Mutational analysis of a nanobody directed at a Halomonadaceae lipoprotein

The target was an ABC-type transport auxiliary lipoprotein component domain-containing protein from Halomonadaceae, represented by this sequence: MRPTRLLFPLLLLLWLAGCAGSPSSTLRYTLPSPPVSEESVAASHTLVLDSLELASFLDSEGIVLQRSDILLHQANSHLWAEDLERQLTRGLRQRLTNRLPDTRVLGTASNADALSLRVEVDQFQGRYDGMAVAGGRWQLHSVDGELLAFEPFQATVALESDGYPALVRALGRSWDQVADAMAERIEALR

The starting binder was a nanobody (VHH) of 115 residues: QVQLQESGGGLVQAGGSLRLSCAASGSSSGMFQVTWYRQAPGKQREWVATMNRFFPPEYASSVEGRFTLSRDNAKNTVYLQMNSLKPEDTAVYYCNLPRRGRSYWGQGTQVTVSS

Co-folded model of the target and the binder:
Amino acid sequence: MRPTRLLFPLLLLLWLAGCAGSPSSTLRYTLPSPPVSEESVAASHTLVLDSLELASFLDSEGIVLQRSDILLHQANSHLWAEDLERQLTRGLRQRLTNRLPDTRVLGTASNADALSLRVEVDQFQGRYDGMAVAGGRWQLHSVDGELLAFEPFQATVALESDGYPALVRALGRSWDQVADAMAERIEALR
Amino acid sequence: QVQLQESGGGLVQAGGSLRLSCAASGSSSGMFQVTWYRQAPGKQREWVATMNRFFPPEYASSVEGRFTLSRDNAKNTVYLQMNSLKPEDTAVYYCNLPRRGRSYWGQGTQVTVSS
């Protein structure tokens, strides 16, 4: 009378197995960055990166692809390993330190004796035409708070192959180009 | 420069099949995204299907389940397999390749489906 006890545990296990499913492959990426350079305390110039802000659609874990002129996609299983803002800030500081002669580049507000850099990033994505793009605007203020520059930036880099690894490398190179262009302008303005 | 060539069009009976090809040639290979469009006489150009290296193929609702995209990377060619063809599928079919800030179009291939 009633072998239903065995069927109940088996049915429950089947449902739990269905919930477990195949494991999703989530991949996490860091931008390529140069080794950390030690900054000289005795440097003649000081630059503070006061802020780096992302457009809201960039402020997520998913790597962004532009699918058309108006459609963006945030990847579900290809994620930044660290907040994109932190990666871009670190990369920019390191690159500016390497490119600006005799200059200390700080990541937080310092005394009033520093140039102040503010950055807004509104593009950091792969495009459907096979390019990576980094774009936005930046501001430079003098030690006295005077506006020295308020300029757009944009760098595009072709993907060398398919997939997210190539996209991440191209995005890293685009950010390097942005940093190099800023360094040239900062040196000319200071 | 990139040049695109569509081929594989022709006259076919309703319910028949055709396979269109979009072949790219030029100094730099790579078909990152390929989109098929079609244009019937007196109508606006209509999106048919899109192949992209990051996403599954996408199809217009009018062709989904009947048309299939595929790719041969060695030949720099994208194929549109068109099955269960209907007279309403009669059009000139174009492929489009956006690449490095430019957009390339082929000359088109005629597909005619008779009832």

Residues were numbered sequentially along each chain, without an antibody numbering scheme. The site on the target comprised strand residues L65, R127, G130, M131 and A158, loop residues R67, Y128, D129 and L159 to G163, and helical residues Y164 and L167. It thus combined hydrophobic side chains with charged ones. Every structure described here, and every gain, loss or lack of change in binding, was estimated by computation rather than measured. Each variant was built on and compared with the baseline, the best design at that point.

(1) The first variant was R53Y+G101L. In the starting nanobody, R53 of CDR2 formed a salt bridge with target D162, and G101 of CDR3 hydrogen-bonded through its backbone to target D129. The pair was predicted to weaken binding and was not kept. The variant could not be placed reliably on the target, so its contacts were unknown. Removing a charge pair or crowding the glycine position could each have contributed.

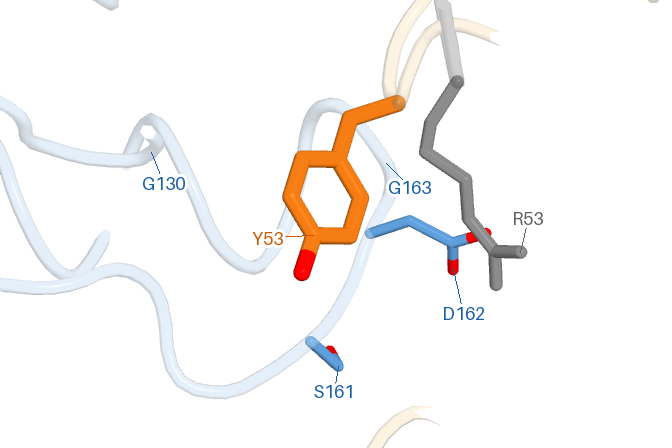
R53Y is shown near target S161, D162 and G163, with the old side chain in gray, the new one in orange and target residues in blue. Only one of the repeated predictions is pictured each time, with dashes for its possible hydrogen bonds; some don't hold up in repeat predictions, and the text doesn't count them.

(2) E58S+P98Y+R99L altered CDR2 residue E58, which was paired with target R67, and two CDR3 residues: P98, which rested against target Y128 and D129, and R99, which only grazed D129. This variant was expected to be a weaker binder, and the baseline stood. No dependable binding mode emerged. Serine could not have preserved the salt bridge, and tyrosine may have been too bulky at position 98.

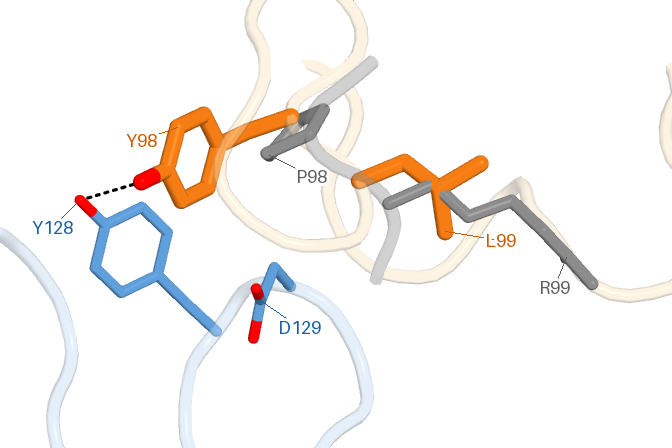
P98Y and R99L are shown beside target Y128 and D129.

(3) R53H+F54D+P98D replaced the binder's R53 and P98 together with F54, whose CDR2 ring lay against target L65, L159, G163 and Y164. The combination was computed to be unfavorable and was dropped. Its placement was uncertain, but it plausibly suffered from offering one carboxylate to a hydrophobic patch and another to the neighborhood of target D129.

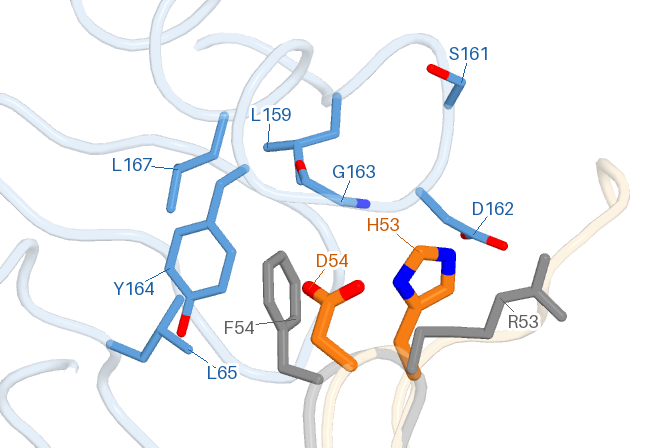
F54D and R53H are shown with the variant laid onto the baseline pose, near target L65, L159, D162 and Y164.

(4) G30R+R99N+S103N involved peripheral binder positions. Neither G30 in CDR1 nor S103 in CDR3 touched the target consistently, and R99 met target D129 only marginally. These mutations were predicted to strengthen binding, and all three entered the baseline. R30 now lay against target S161 and formed a salt bridge with D162, while N99 and N103 remained as peripheral as their predecessors. The added charge pair was the likeliest explanation, although G30R was not tested alone.

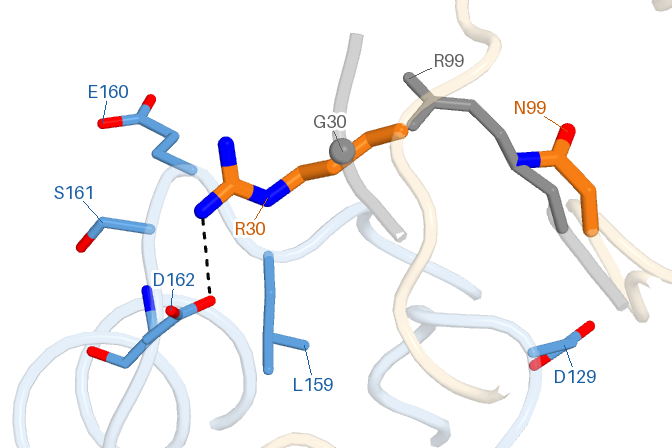
G30R and R99N are shown with target D129 and the loop from L159 to D162.

(5) In F54N+R100P, the first mutation removed the binder ring covering target L65, L159, G163, Y164 and, in this baseline, L167. The second removed a CDR3 arginine that contacted target M131 and shared a main-chain hydrogen bond with D129. The variant was expected to bind more weakly and was set aside. N54 touched L65 and hydrogen-bonded to the G163 backbone but left L159, Y164 and L167. P100, which has no amide hydrogen to donate, lay against R127, Y128 and D129 without the main-chain bond. Binder P98 and G101 also lost their contacts with D129. A new bond from binder Q33 to the target R67 backbone apparently could not offset the reduced hydrophobic burial and disrupted CDR3 pairing.

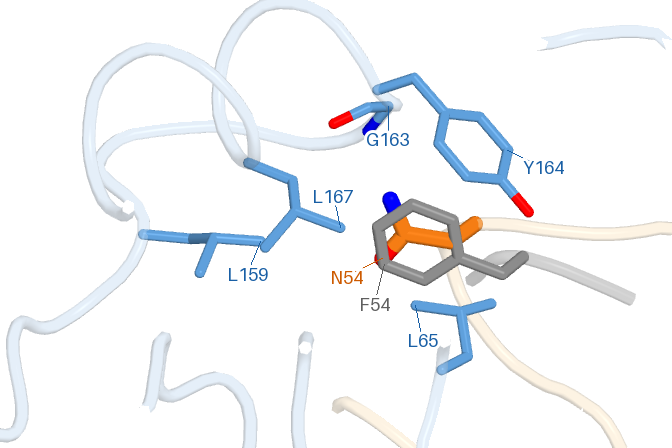
F54N is shown among target L65, L159, G163, Y164 and L167.

(6) R30Y+F32E+E58D changed both R30 and E58, the binder's salt-bridge partners for target D162 and R67, and also CDR1 residue F32, which sat against target G130 and L159. The set was computed to be strongly unfavorable and was discarded, and no trustworthy complex was obtained. Tyrosine lacked the charge of R30, glutamate probably suited the largely nonpolar surroundings of position 32 poorly, and aspartate may have been too short to reach R67.

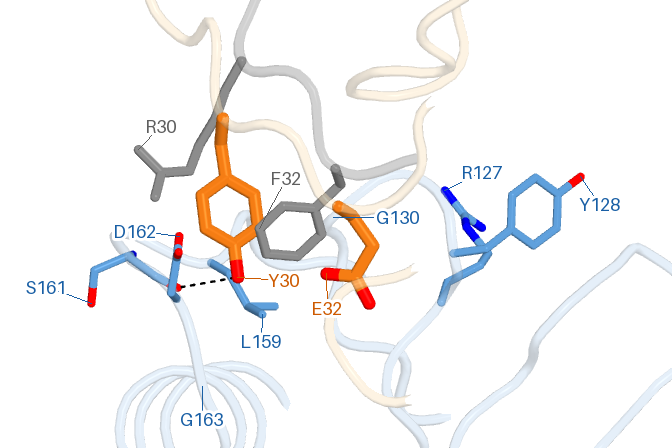
F32E and R30Y are shown near target G130, L159, S161 and D162.

(7) R53T+F54M+P98A exchanged the binder arginine paired with target D162, the phenylalanine on the hydrophobic patch and the proline against Y128 and D129. The result was expected to be a stronger binder and became the baseline. T53 still touched D162 without a salt bridge, M54 retained the patch except for L159, and A98 contacted Y128. Elsewhere, binder N52 and R100 gained hydrogen bonds to the backbones of target Y128 and L159, respectively. R100 also reached A158, while binder F55 lost target L65 and H73. The new side chains may have let the loops settle into better backbone bonding, and the charge at position 53 appeared dispensable with R30 present.

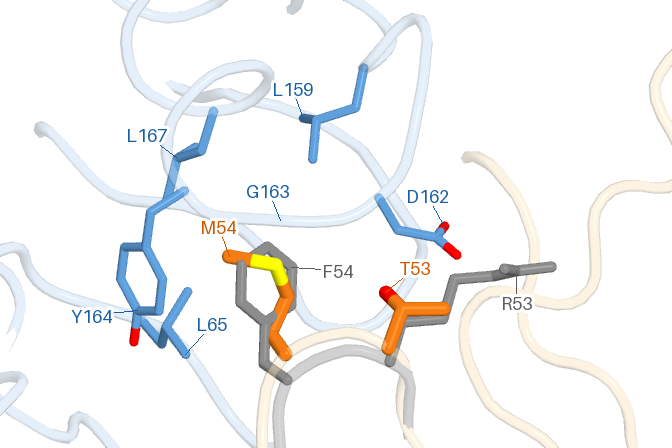
F54M and R53T are shown near target L65, D162, Y164 and L167.

(8) N52T+A98P+G101N affected three binder residues facing the same target loop. N52 of CDR2 bonded to the Y128 backbone, A98 touched Y128, and the G101 backbone bonded to D129. Together they were predicted to weaken binding greatly, so the baseline was retained. The variant had no well-defined position on the target. Since earlier baselines had accommodated proline at 98, the shorter reach of T52 or the loss of glycine's conformational freedom seemed more likely causes.

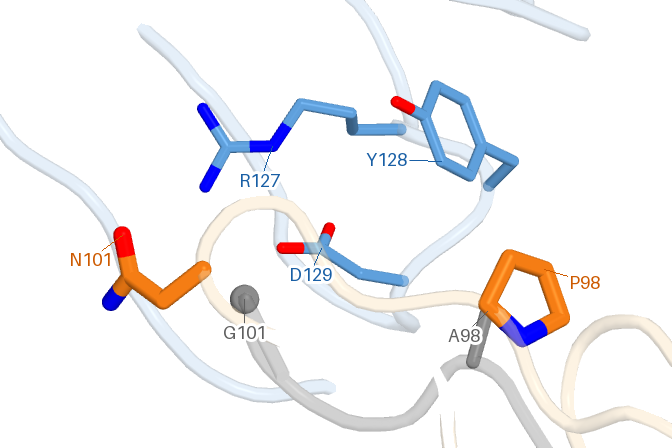
A98P and G101N are shown beside target R127, Y128 and D129.

(9) Q33L+R100T replaced CDR1 residue Q33, which lay against target Y128, and binder R100, which contacted target M131 and A158, bonded to the L159 backbone and paired main chain to main chain with D129. A much weaker binder was expected, and neither mutation was carried forward. The complex could not be modelled with confidence. Threonine was probably too short to span the surface that arginine covered, though the share due to Q33L remained unknown.

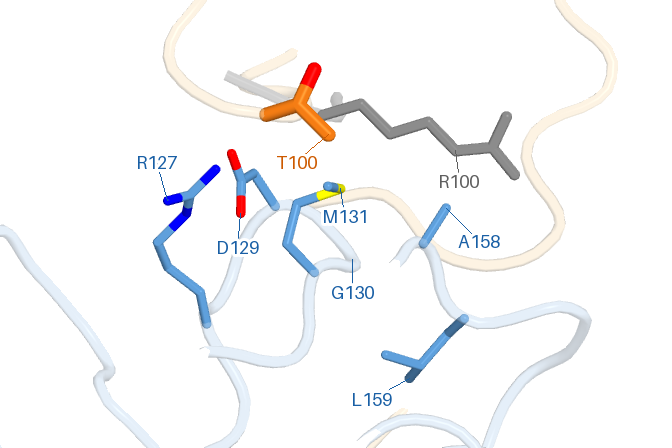
R100T is shown with the variant laid onto the baseline pose, near target D129, M131, A158 and L159.

(10) N52T+F55Y+E58D lay entirely within CDR2, where N52 bonded to the target Y128 backbone, F55 rested on target R67 and E58 formed a salt bridge with that arginine. Although each substitution was chemically conservative, the combination was computed to be highly unfavorable and was rejected. No reliable structure was available to explain this. Both N52T and E58D had appeared in earlier unfavorable variants, suggesting that the reach of these polar side chains mattered.

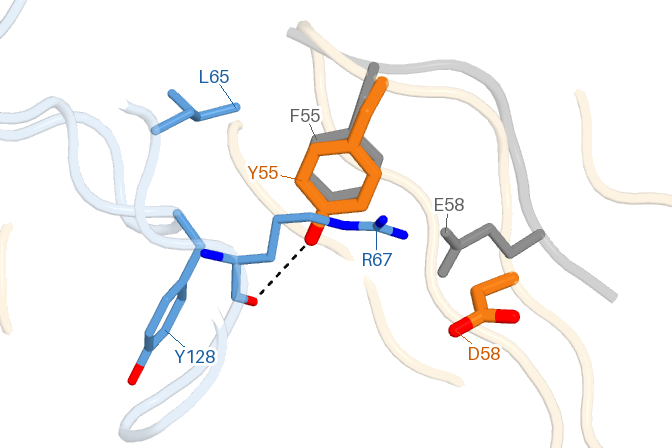
F55Y and E58D are shown near target L65, R67 and Y128.

(11) R30W+F32I+A98D began from a binder R30 that contacted target S161, paired with D162 and by now bonded to the E160 backbone. F32 touched target D129, G130 and L159, and A98 touched Y128. The variant was predicted to weaken binding and was not adopted. W30 lay against S161 and D162 without either polar interaction, I32 fell short of L159, and D98 only brushed Y128 and D129. The cost was probably spread over these losses.

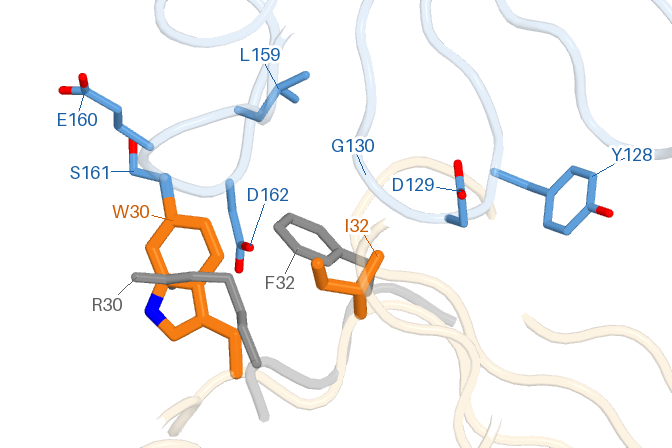
F32I and R30W are shown with target D129, G130 and the loop from L159 to D162.

(12) F32H+F55D replaced two binder phenylalanines, one against target D129, G130 and L159 and the other against R67. The pair was expected to give a far weaker binder, leaving the baseline unchanged. H32 kept D129 and G130 but lost L159, while D55 stayed on R67 and formed a salt bridge with it. Binder R30 switched its backbone partner from E160 to L159, and binder R100 lost its bond to L159. The new charge pair seemingly did not compensate for lost aromatic surface, perhaps because binder E58 already supplied R67 with a countercharge.

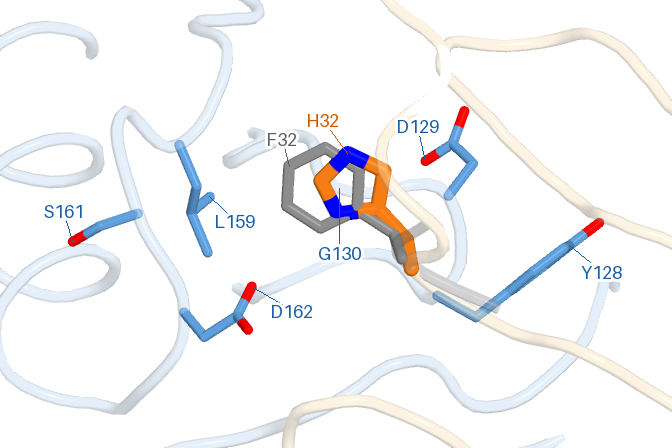
F32H is shown near target Y128, D129, G130 and L159.

(13) M54F+F55W changed neighboring CDR2 residues, of which M54 contacted target L65, G163, Y164 and L167, and F55 contacted only R67. The mutations were computed to be favorable, and both joined the baseline. The restored F54 regained L159, and the larger W55 ring spanned L65, R67 and Y128. Broader nonpolar coverage probably outweighed the accompanying loss of the salt bridge between binder R30 and target D162. The result also suggested that methionine had been tolerated in variant 7 without driving that gain.

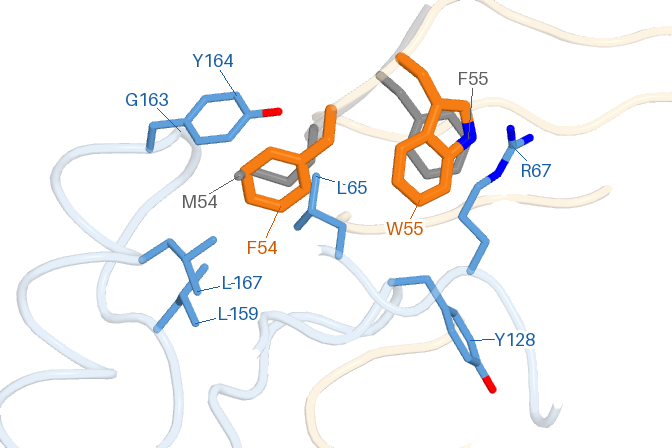
M54F and F55W are shown among target L65, R67, Y128, L159, Y164 and L167.

(14) F32Y+T53H modified the binder ring lying against target D129, G130 and L159 and the threonine touching D162. This pair was predicted to strengthen binding and was carried forward. Y32 kept D129 and G130 and traded its nonpolar contact with L159 for a hydrogen bond to that residue's backbone. H53 stayed against D162 and bonded to the G163 backbone. Binder R30 recovered its salt bridge, while R100 lost its bond to L159. Both new rings could contact the surface and satisfy exposed backbone groups, a plausible basis for the gain. In hindsight, F54D and P98D were the likelier liabilities in variant 3, which also carried H53.

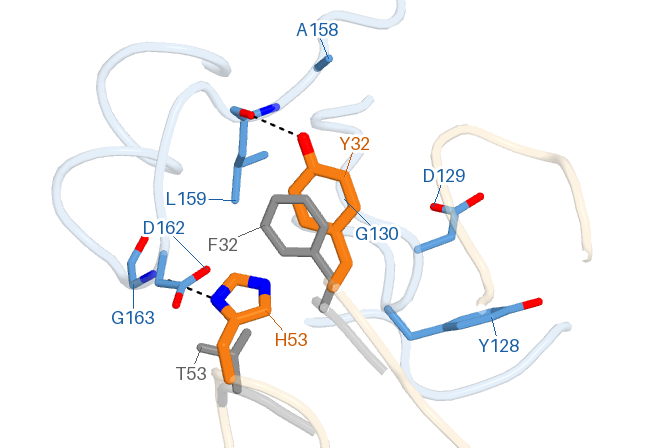
F32Y and T53H are shown near target D129, G130, L159, D162 and G163.

(15) F54Y+G101D added a hydroxyl to the binder ring on the hydrophobic patch and a side chain to the glycine bonded to target D129. The variant was computed to be markedly unfavorable and was not retained. Y54 kept the patch except for L159. D101 preserved the backbone bond and formed a salt bridge with target R127, but its carboxylate lay close to that of D129. Charge repulsion and a poorly accommodated hydroxyl may both have contributed.

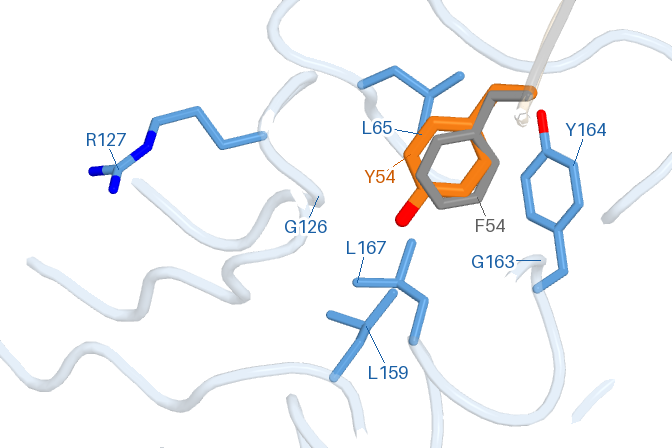
F54Y is shown among target L65, L159, G163, Y164 and L167.

The best design overall was variant 14, which was expected to be a much stronger binder than the starting nanobody and had a confidently modelled interface. It carried G30R+F32Y+R53H+F55W+P98A+R99N+S103N, giving the sequence: QVQLQESGGGLVQAGGSLRLSCAASGSSSRMYQVTWYRQAPGKQREWVATMNHFWPPEYASSVEGRFTLSRDNAKNTVYLQMNSLKPEDTAVYYCNLANRGRNYWGQGTQVTVSS

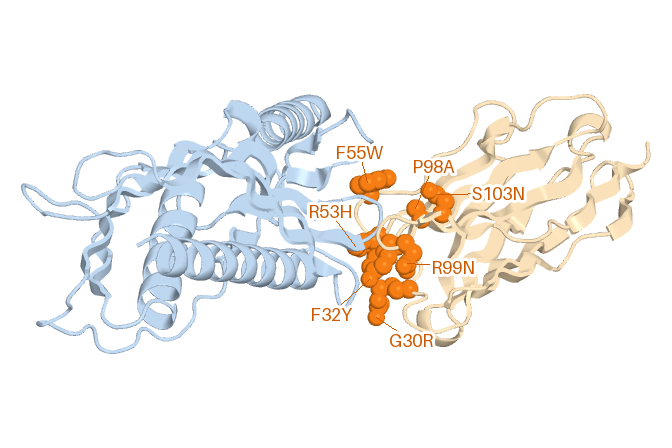
The final complex is shown with the target in pale blue, the binder in pale orange and side chains that differ from the start as orange spheres.

The predictions favored a binder that covered the target's hydrophobic patch with F54 and bridged L65, R67 and Y128 with a large aromatic residue, W55. Around the target loop from L159 to G163, they favored arginine at binder position 30, which paired with D162 as did framework R71, and hydrogen-bonding rings at 32 and 53. Along target Y128 and D129, the preferred arrangement retained binder Q33 and N52, a small residue at 98, the long R100 side chain over M131 and A158, and glycine at 101. Binder E58 remained the preferred partner for R67.

The predictions disfavored variants with polar residues at 54, acidic residues at 32, 55, 98 or 101, shorter replacements for E58 or R100, threonine at 52, or any side chain at 101. Because mutations were always tested in combination, these preferences were inferences, but together they indicated that an added salt bridge was a poor exchange for nonpolar coverage or for an undisturbed fit against D129.